User: The target is a tRNA-splicing endonuclease from Thermococci, possibly a single domain of it: MIIFYLSGDRVFSTDQNAINGLYNKRYFGKVVEGKLFLSLLEAAYLVERGKIEVRDGKRKLSLEEIMNLGRARDELFDAKYLVYKDLRDRGYTVKSGLKFGSHFRVYRRGMEEHSEWLVWVVPENSRLSPNDITARVRVAHGVRKNMIMAIVDEDADVTYYKVEWVKF

The starting design is a 69-residue minibinder: MKIRIRRIGKDRDKDRAKPTFNSFFEWLEEQFKDEPNVKINYKMNYEPDPDFDGKIFSFTLILKMEEKE

Where do they meet?

Reply: The binder's first strand pairs with the target strand from Tyr160 to Val166. Its helix lies against the target's Val122 to Ile133 stretch and nearby strands. Residues numbered above 69 always belong to the target, and the rest mentioned here to the binder. All structures are computed, and every verdict on binding is a prediction from a modelled interface, not a measurement.

User: What does glutamine 31 to glutamate do?

Reply: The modelled interaction gets stronger, and this design becomes the current lead. Gln31, on the binder's helix, hydrogen-bonds to the backbone of target Leu128. Glu31 keeps that bond and adds packing and a salt bridge with Arg127, so the gain probably comes from pairing opposite charges.

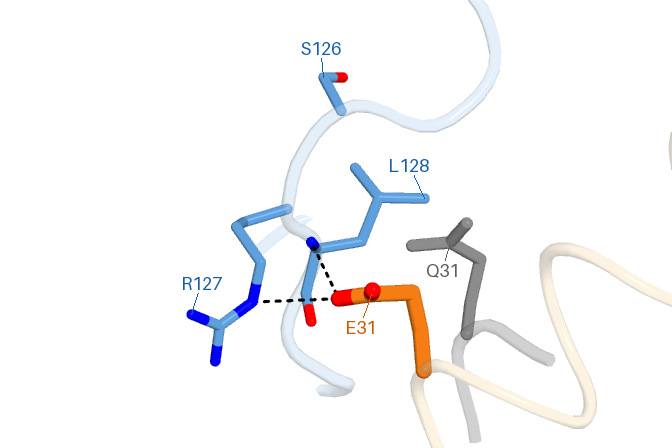
Glutamine 31 to glutamate by Ser126, Arg127 and Leu128, with the old side chain gray, the new one orange and target residues blue. Dashes in these pictures mark polar contacts in a single prediction; the discussion ignores those that don't recur across predictions.

User: And phenylalanine 32 to leucine, next door?

Reply: It scores far below the current lead. Phe32 spans the target's Leu128, Ser129, Pro130 and Ile133. The smaller leucine reaches only Ser129 and Pro130, presumably leaving the hydrophobic patch partly uncovered.

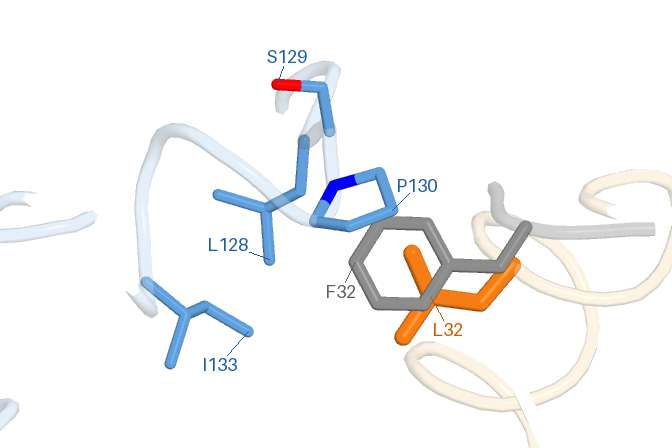
Phenylalanine 32 to leucine, with target Leu128, Ser129, Pro130 and Ile133.

User: What about asparagine 22 to glutamine, serine 23 to arginine, glutamate 35 to tyrosine and glutamate 47 to isoleucine together?

Reply: This design is expected to be a stronger binder, and all four mutations carry forward. On the helix, Arg23 replaces serine's hydrogen bond to target Glu124 with salt bridges to Glu124 and Asp153. Loop residue Tyr35 rests on Pro130, as the glutamate does, while positions 22 and 47 have no consistent contact. The salt bridges may help, but no mutation can be credited alone.

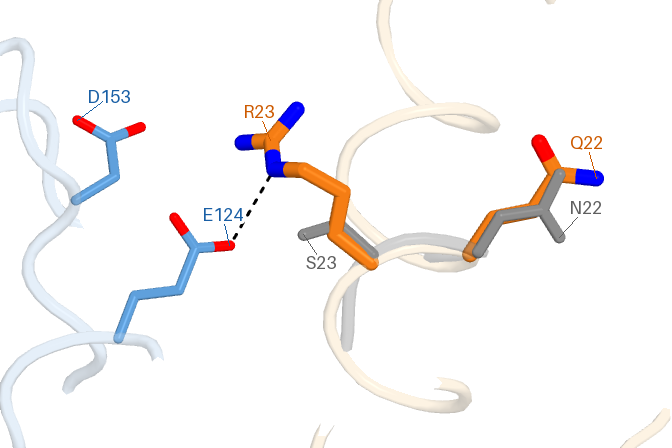
Serine 23 to arginine and asparagine 22 to glutamine, with target Glu124 and Asp153.

User: How does phenylalanine 32 to valine fare?

Reply: It is far inferior by the score. Valine touches only Pro130, giving up Leu128, Ser129 and Ile133. A short hydrophobic side chain apparently cannot stand in for the ring.

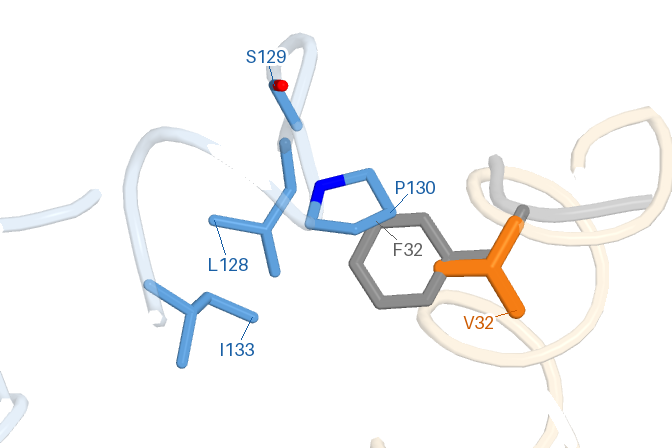
Phenylalanine 32 to valine beside target Leu128, Ser129, Pro130 and Ile133.

User: Suppose we combine arginine 6 to glutamate, phenylalanine 24 to glutamine, phenylalanine 32 to tyrosine and tyrosine 35 to tryptophan?

Reply: The modelled interaction gets much weaker. On the first strand, Glu6 turns a salt bridge with target Glu164 into a meeting of like charges. Helix position 24 leaves Met149, Ile151 and Tyr161 for backbone hydrogen bonds with Pro123 and Glu124. Tyr32 retains only Pro130, which Trp35 also touches. Repulsion and lost hydrophobic packing could both contribute.

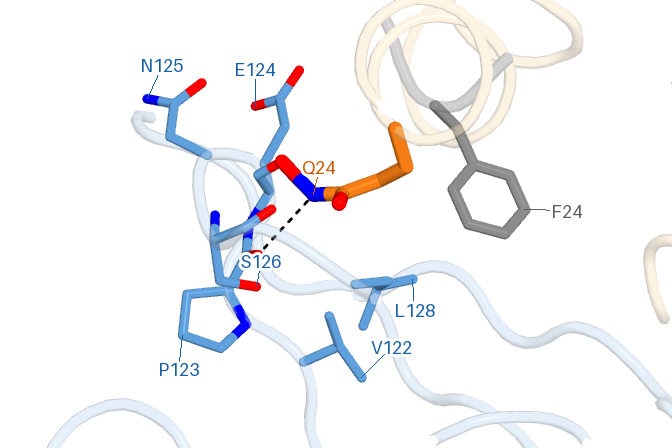
Phenylalanine 24 to glutamine near target Val122 to Ser126 and Leu128, with the old binder overlaid on the new pose.

User: What about arginine 4 to tryptophan, arginine 6 to isoleucine, arginine 23 to valine and glutamate 31 to alanine?

Reply: The design scores far below the current lead, and its placement on the target is unreliable. All four original residues form salt bridges: Arg4 and Arg6 with Glu164, Arg23 with Glu124 and Asp153, and Glu31 with Arg127. Removing them together may cost too much charge pairing.

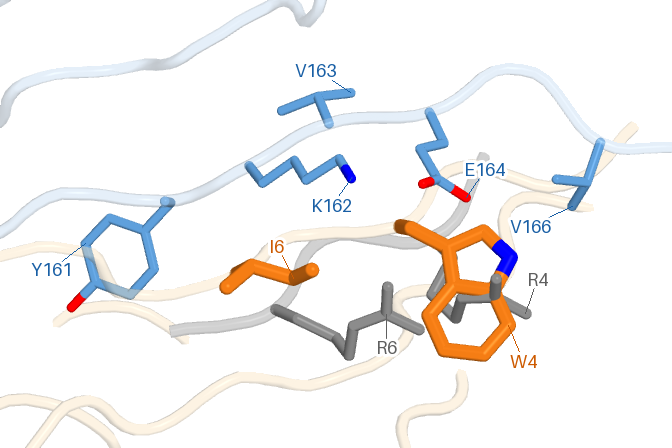
Arginine 4 to tryptophan and arginine 6 to isoleucine, with target Tyr161 to Glu164 and Val166.

User: And phenylalanine 32 to leucine, now on the lead carrying Arg23 and Tyr35?

Reply: It is expected to be a weaker binder, though the drop is smaller than before. Leucine again holds Ser129 and Pro130 but misses Leu128 and Ile133.

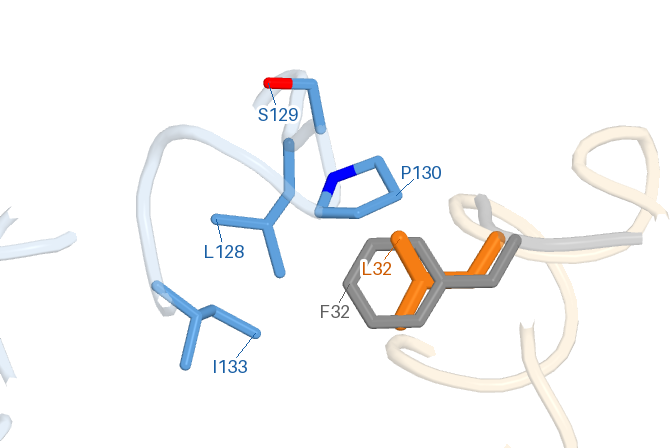
Phenylalanine 32 to leucine against target Leu128, Ser129, Pro130 and Ile133.

User: What comes of isoleucine 3 to proline, arginine 7 to asparagine, glutamate 31 to arginine and tyrosine 35 to tryptophan?

Reply: The result is far inferior by the score, with no dependable pose. In the current lead, Ile3 sits on target Ile133, Thr134 and Val137, and Arg7 on Thr159 and Tyr161. Proline could distort their strand, and Arg31 could repel Arg127, but the effects cannot be separated.

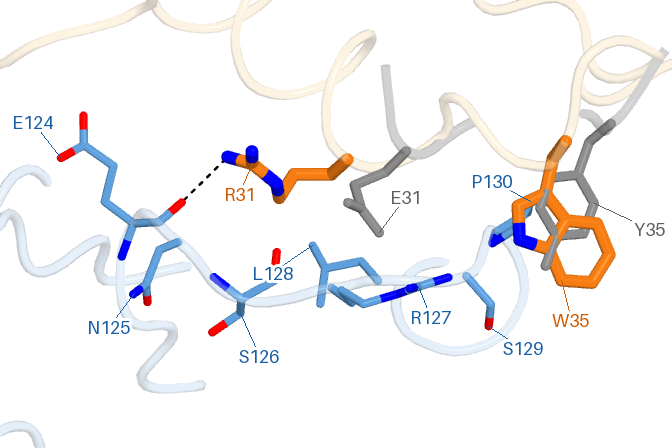
Glutamate 31 to arginine and tyrosine 35 to tryptophan, with target Glu124 to Pro130.

User: How about isoleucine 5 to glutamate, tryptophan 27 to tyrosine, glutamate 31 to lysine and phenylalanine 32 to histidine?

Reply: This is expected to be a much weaker binder, and its position is uncertain. In the current lead, strand residue Ile5 contacts target Tyr161 and Val163, while helix residue Trp27 covers Val122 to Ser126, Leu128 and Ile151. Making these two and Phe32 more polar, while reversing the charge facing Arg127, plausibly undermines several contacts at once.

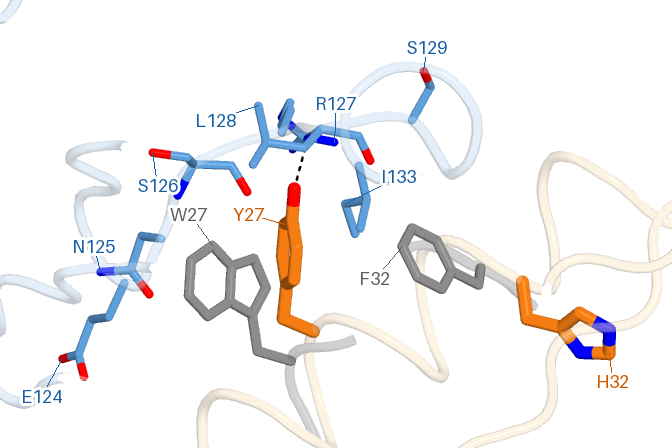
Tryptophan 27 to tyrosine and phenylalanine 32 to histidine, with target Glu124 to Ser129 and Ile133.

User: What does arginine 6 to valine do alone?

Reply: It scores about level with the current lead, which stays. Valine keeps the backbone hydrogen bond with target Lys162. It loses the salt bridge to Glu164 but also the like charge near Lys162, and those effects may cancel.

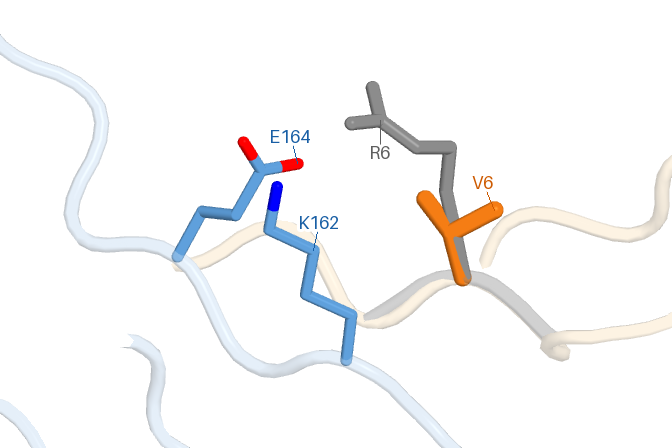
Arginine 6 to valine, with target Lys162 and Glu164.

User: And isoleucine 8 to tyrosine?

Reply: The modelled interaction gets much weaker. Ile8, in the loop after the first strand, nestles against target Trp117, Ile148, Tyr160, Tyr161 and Lys162. Tyrosine keeps all but Tyr161, along with the backbone bond to Tyr160. That hardly explains so large a drop, though the bulkier ring may fit poorly.

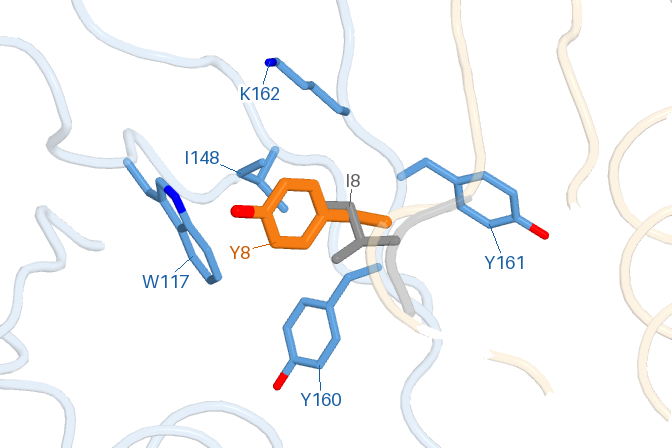
Isoleucine 8 to tyrosine among target Trp117, Ile148, Tyr160, Tyr161 and Lys162.

User: What about glutamate 31 to arginine by itself?

Reply: It scores far below the current lead. The salt bridge with target Arg127 and the hydrogen bond to Leu128 disappear, and arginine bonds to the backbone of Glu124 and Ser126 instead. With glutamate also beating glutamine, this suggests the position favors negative charge.

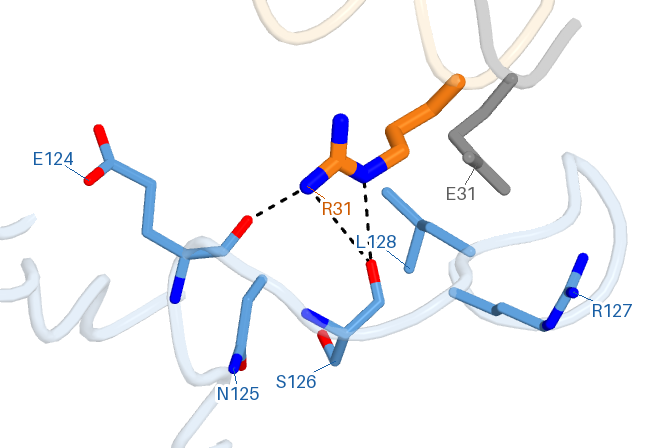
Glutamate 31 to arginine beside target Glu124 to Leu128.

User: Suppose we make arginine 6 to glutamine, isoleucine 8 to leucine, phenylalanine 24 to proline and tyrosine 35 to tryptophan?

Reply: The design is far inferior by the score and has no trustworthy placement. Proline removes the ring covering target Met149, Ile151 and Tyr161 and could kink the helix, while leucine reshapes the side chain beside Ile148. Neither is tested alone.

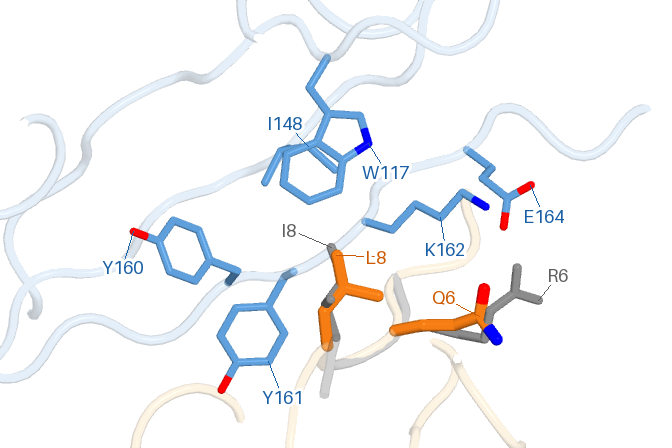
Isoleucine 8 to leucine and arginine 6 to glutamine, with target Trp117, Ile148, Tyr160 to Lys162 and Glu164.

User: And tryptophan 27 to phenylalanine, tyrosine 35 to tryptophan, leucine 63 to lysine and glutamate 67 to lysine?

Reply: A much weaker binder is expected, and the pose is too uncertain to read. Phe27 cannot make tryptophan's side-chain hydrogen bond to the target's Ser126 backbone. In the current lead, Leu63 on the third strand grazes Ile133, and Glu67 in the tail just reaches Arg138. Lysines would put charge near a hydrophobic residue and a positive one, but the cause remains unresolved.

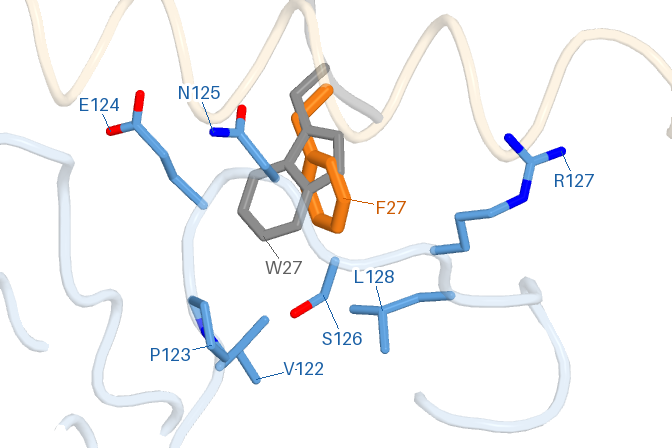
Tryptophan 27 to phenylalanine beside target Val122 to Leu128.

User: How does threonine 20 to lysine fare?

Reply: It is superior by the score and becomes the current lead. Thr20, on the helix, only brushes target Thr159 and Tyr161. Lysine packs against Thr159, perhaps thanks to its longer reach, although Phe24 loses touch with Met149.

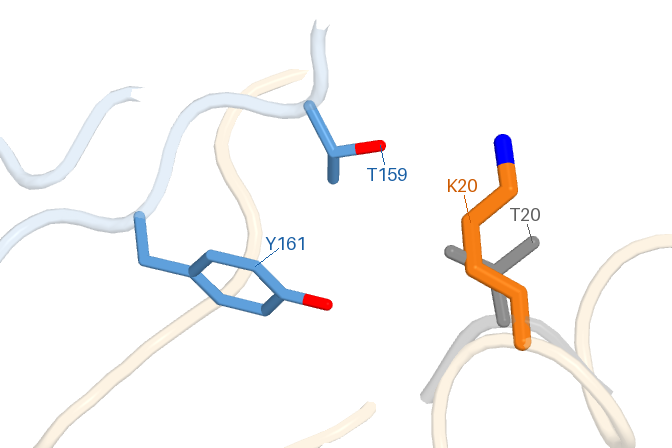
Threonine 20 to lysine, with target Thr159 and Tyr161.

User: What about tryptophan 27 to histidine?

Reply: The modelled interaction is about unchanged, so the current lead stays. Histidine loses most of tryptophan's packing, keeping only target Asn125, but preserves the hydrogen bond to the Ser126 backbone. That bond may matter more than ring size, though Phe24 regaining Met149 could also compensate.

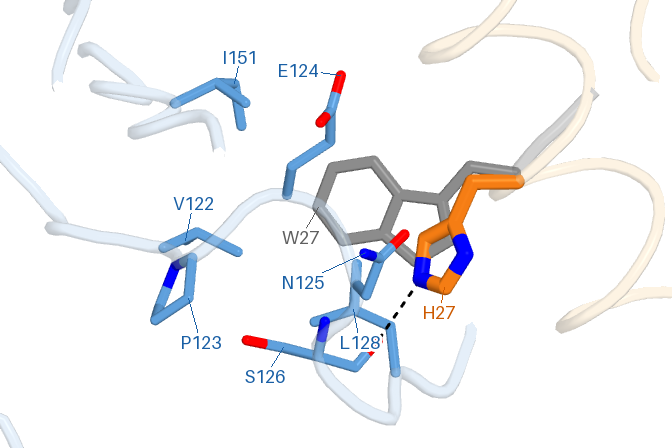
Tryptophan 27 to histidine, with target Val122 to Ser126, Leu128 and Ile151.

User: And isoleucine 3 to lysine?

Reply: It scores far below the current lead, and the binder adopts a different pose. Ile3 packs against the target helix at Ile133, Thr134 and Val137, whereas lysine finds no lasting contact. This largely hydrophobic surface probably tolerates a charge badly.

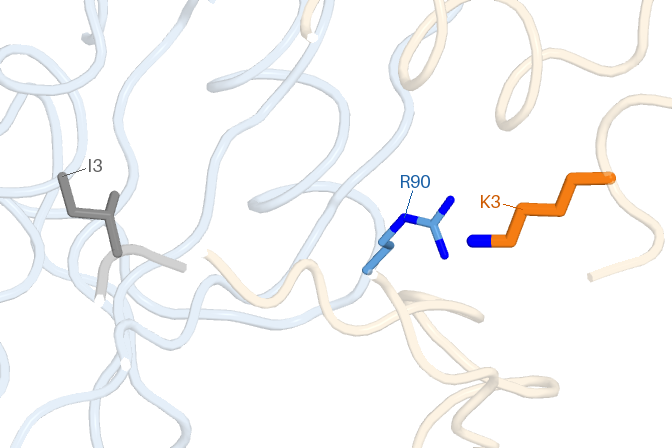
Isoleucine 3 to lysine, with target Arg90 and the old binder overlaid on the new pose.

User: Which design is best overall?

Reply: The one carrying Lys20, Gln22, Arg23, Glu31, Tyr35 and Ile47. It scores far above the start, with a confidently predicted interface: MKIRIRRIGKDRDKDRAKPKFQRFFEWLEEEFKDYPNVKINYKMNYIPDPDFDGKIFSFTLILKMEEKE

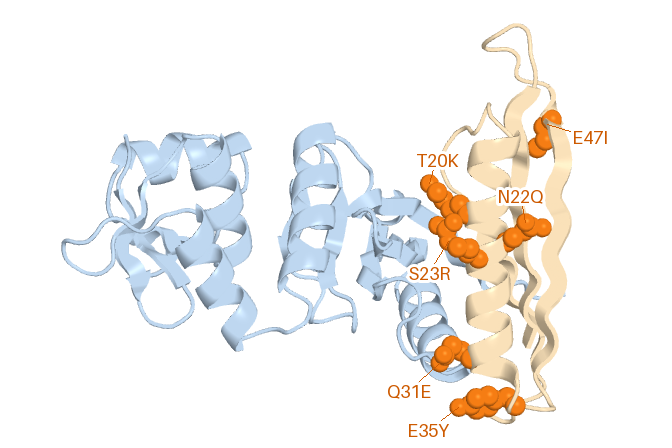
The final complex, with the target pale blue, the binder pale orange and side chains that differ from the start as orange spheres.

User: So what does this target want from a binder?

Reply: The predictions favor a strand whose backbone pairs with target Tyr160 to Val166, with isoleucine at binder position 3 against the target helix and at position 8 beside Ile148. On the binder's helix, they favor Phe32 across Leu128 to Ile133, a negative charge at 31 facing Arg127, and lysine over threonine at 20, by Thr159.

Position 27 accepts tryptophan or histidine, both bonding to Ser126, and position 6 accepts arginine or valine. Arg23 near Glu124 and the hydrophobic Ile5 and Phe24 near Tyr161 look useful, but are changed only in groups.

The predictions disfavor lysine at 3, tyrosine at 8, arginine at 31 and a smaller aliphatic side chain at 32.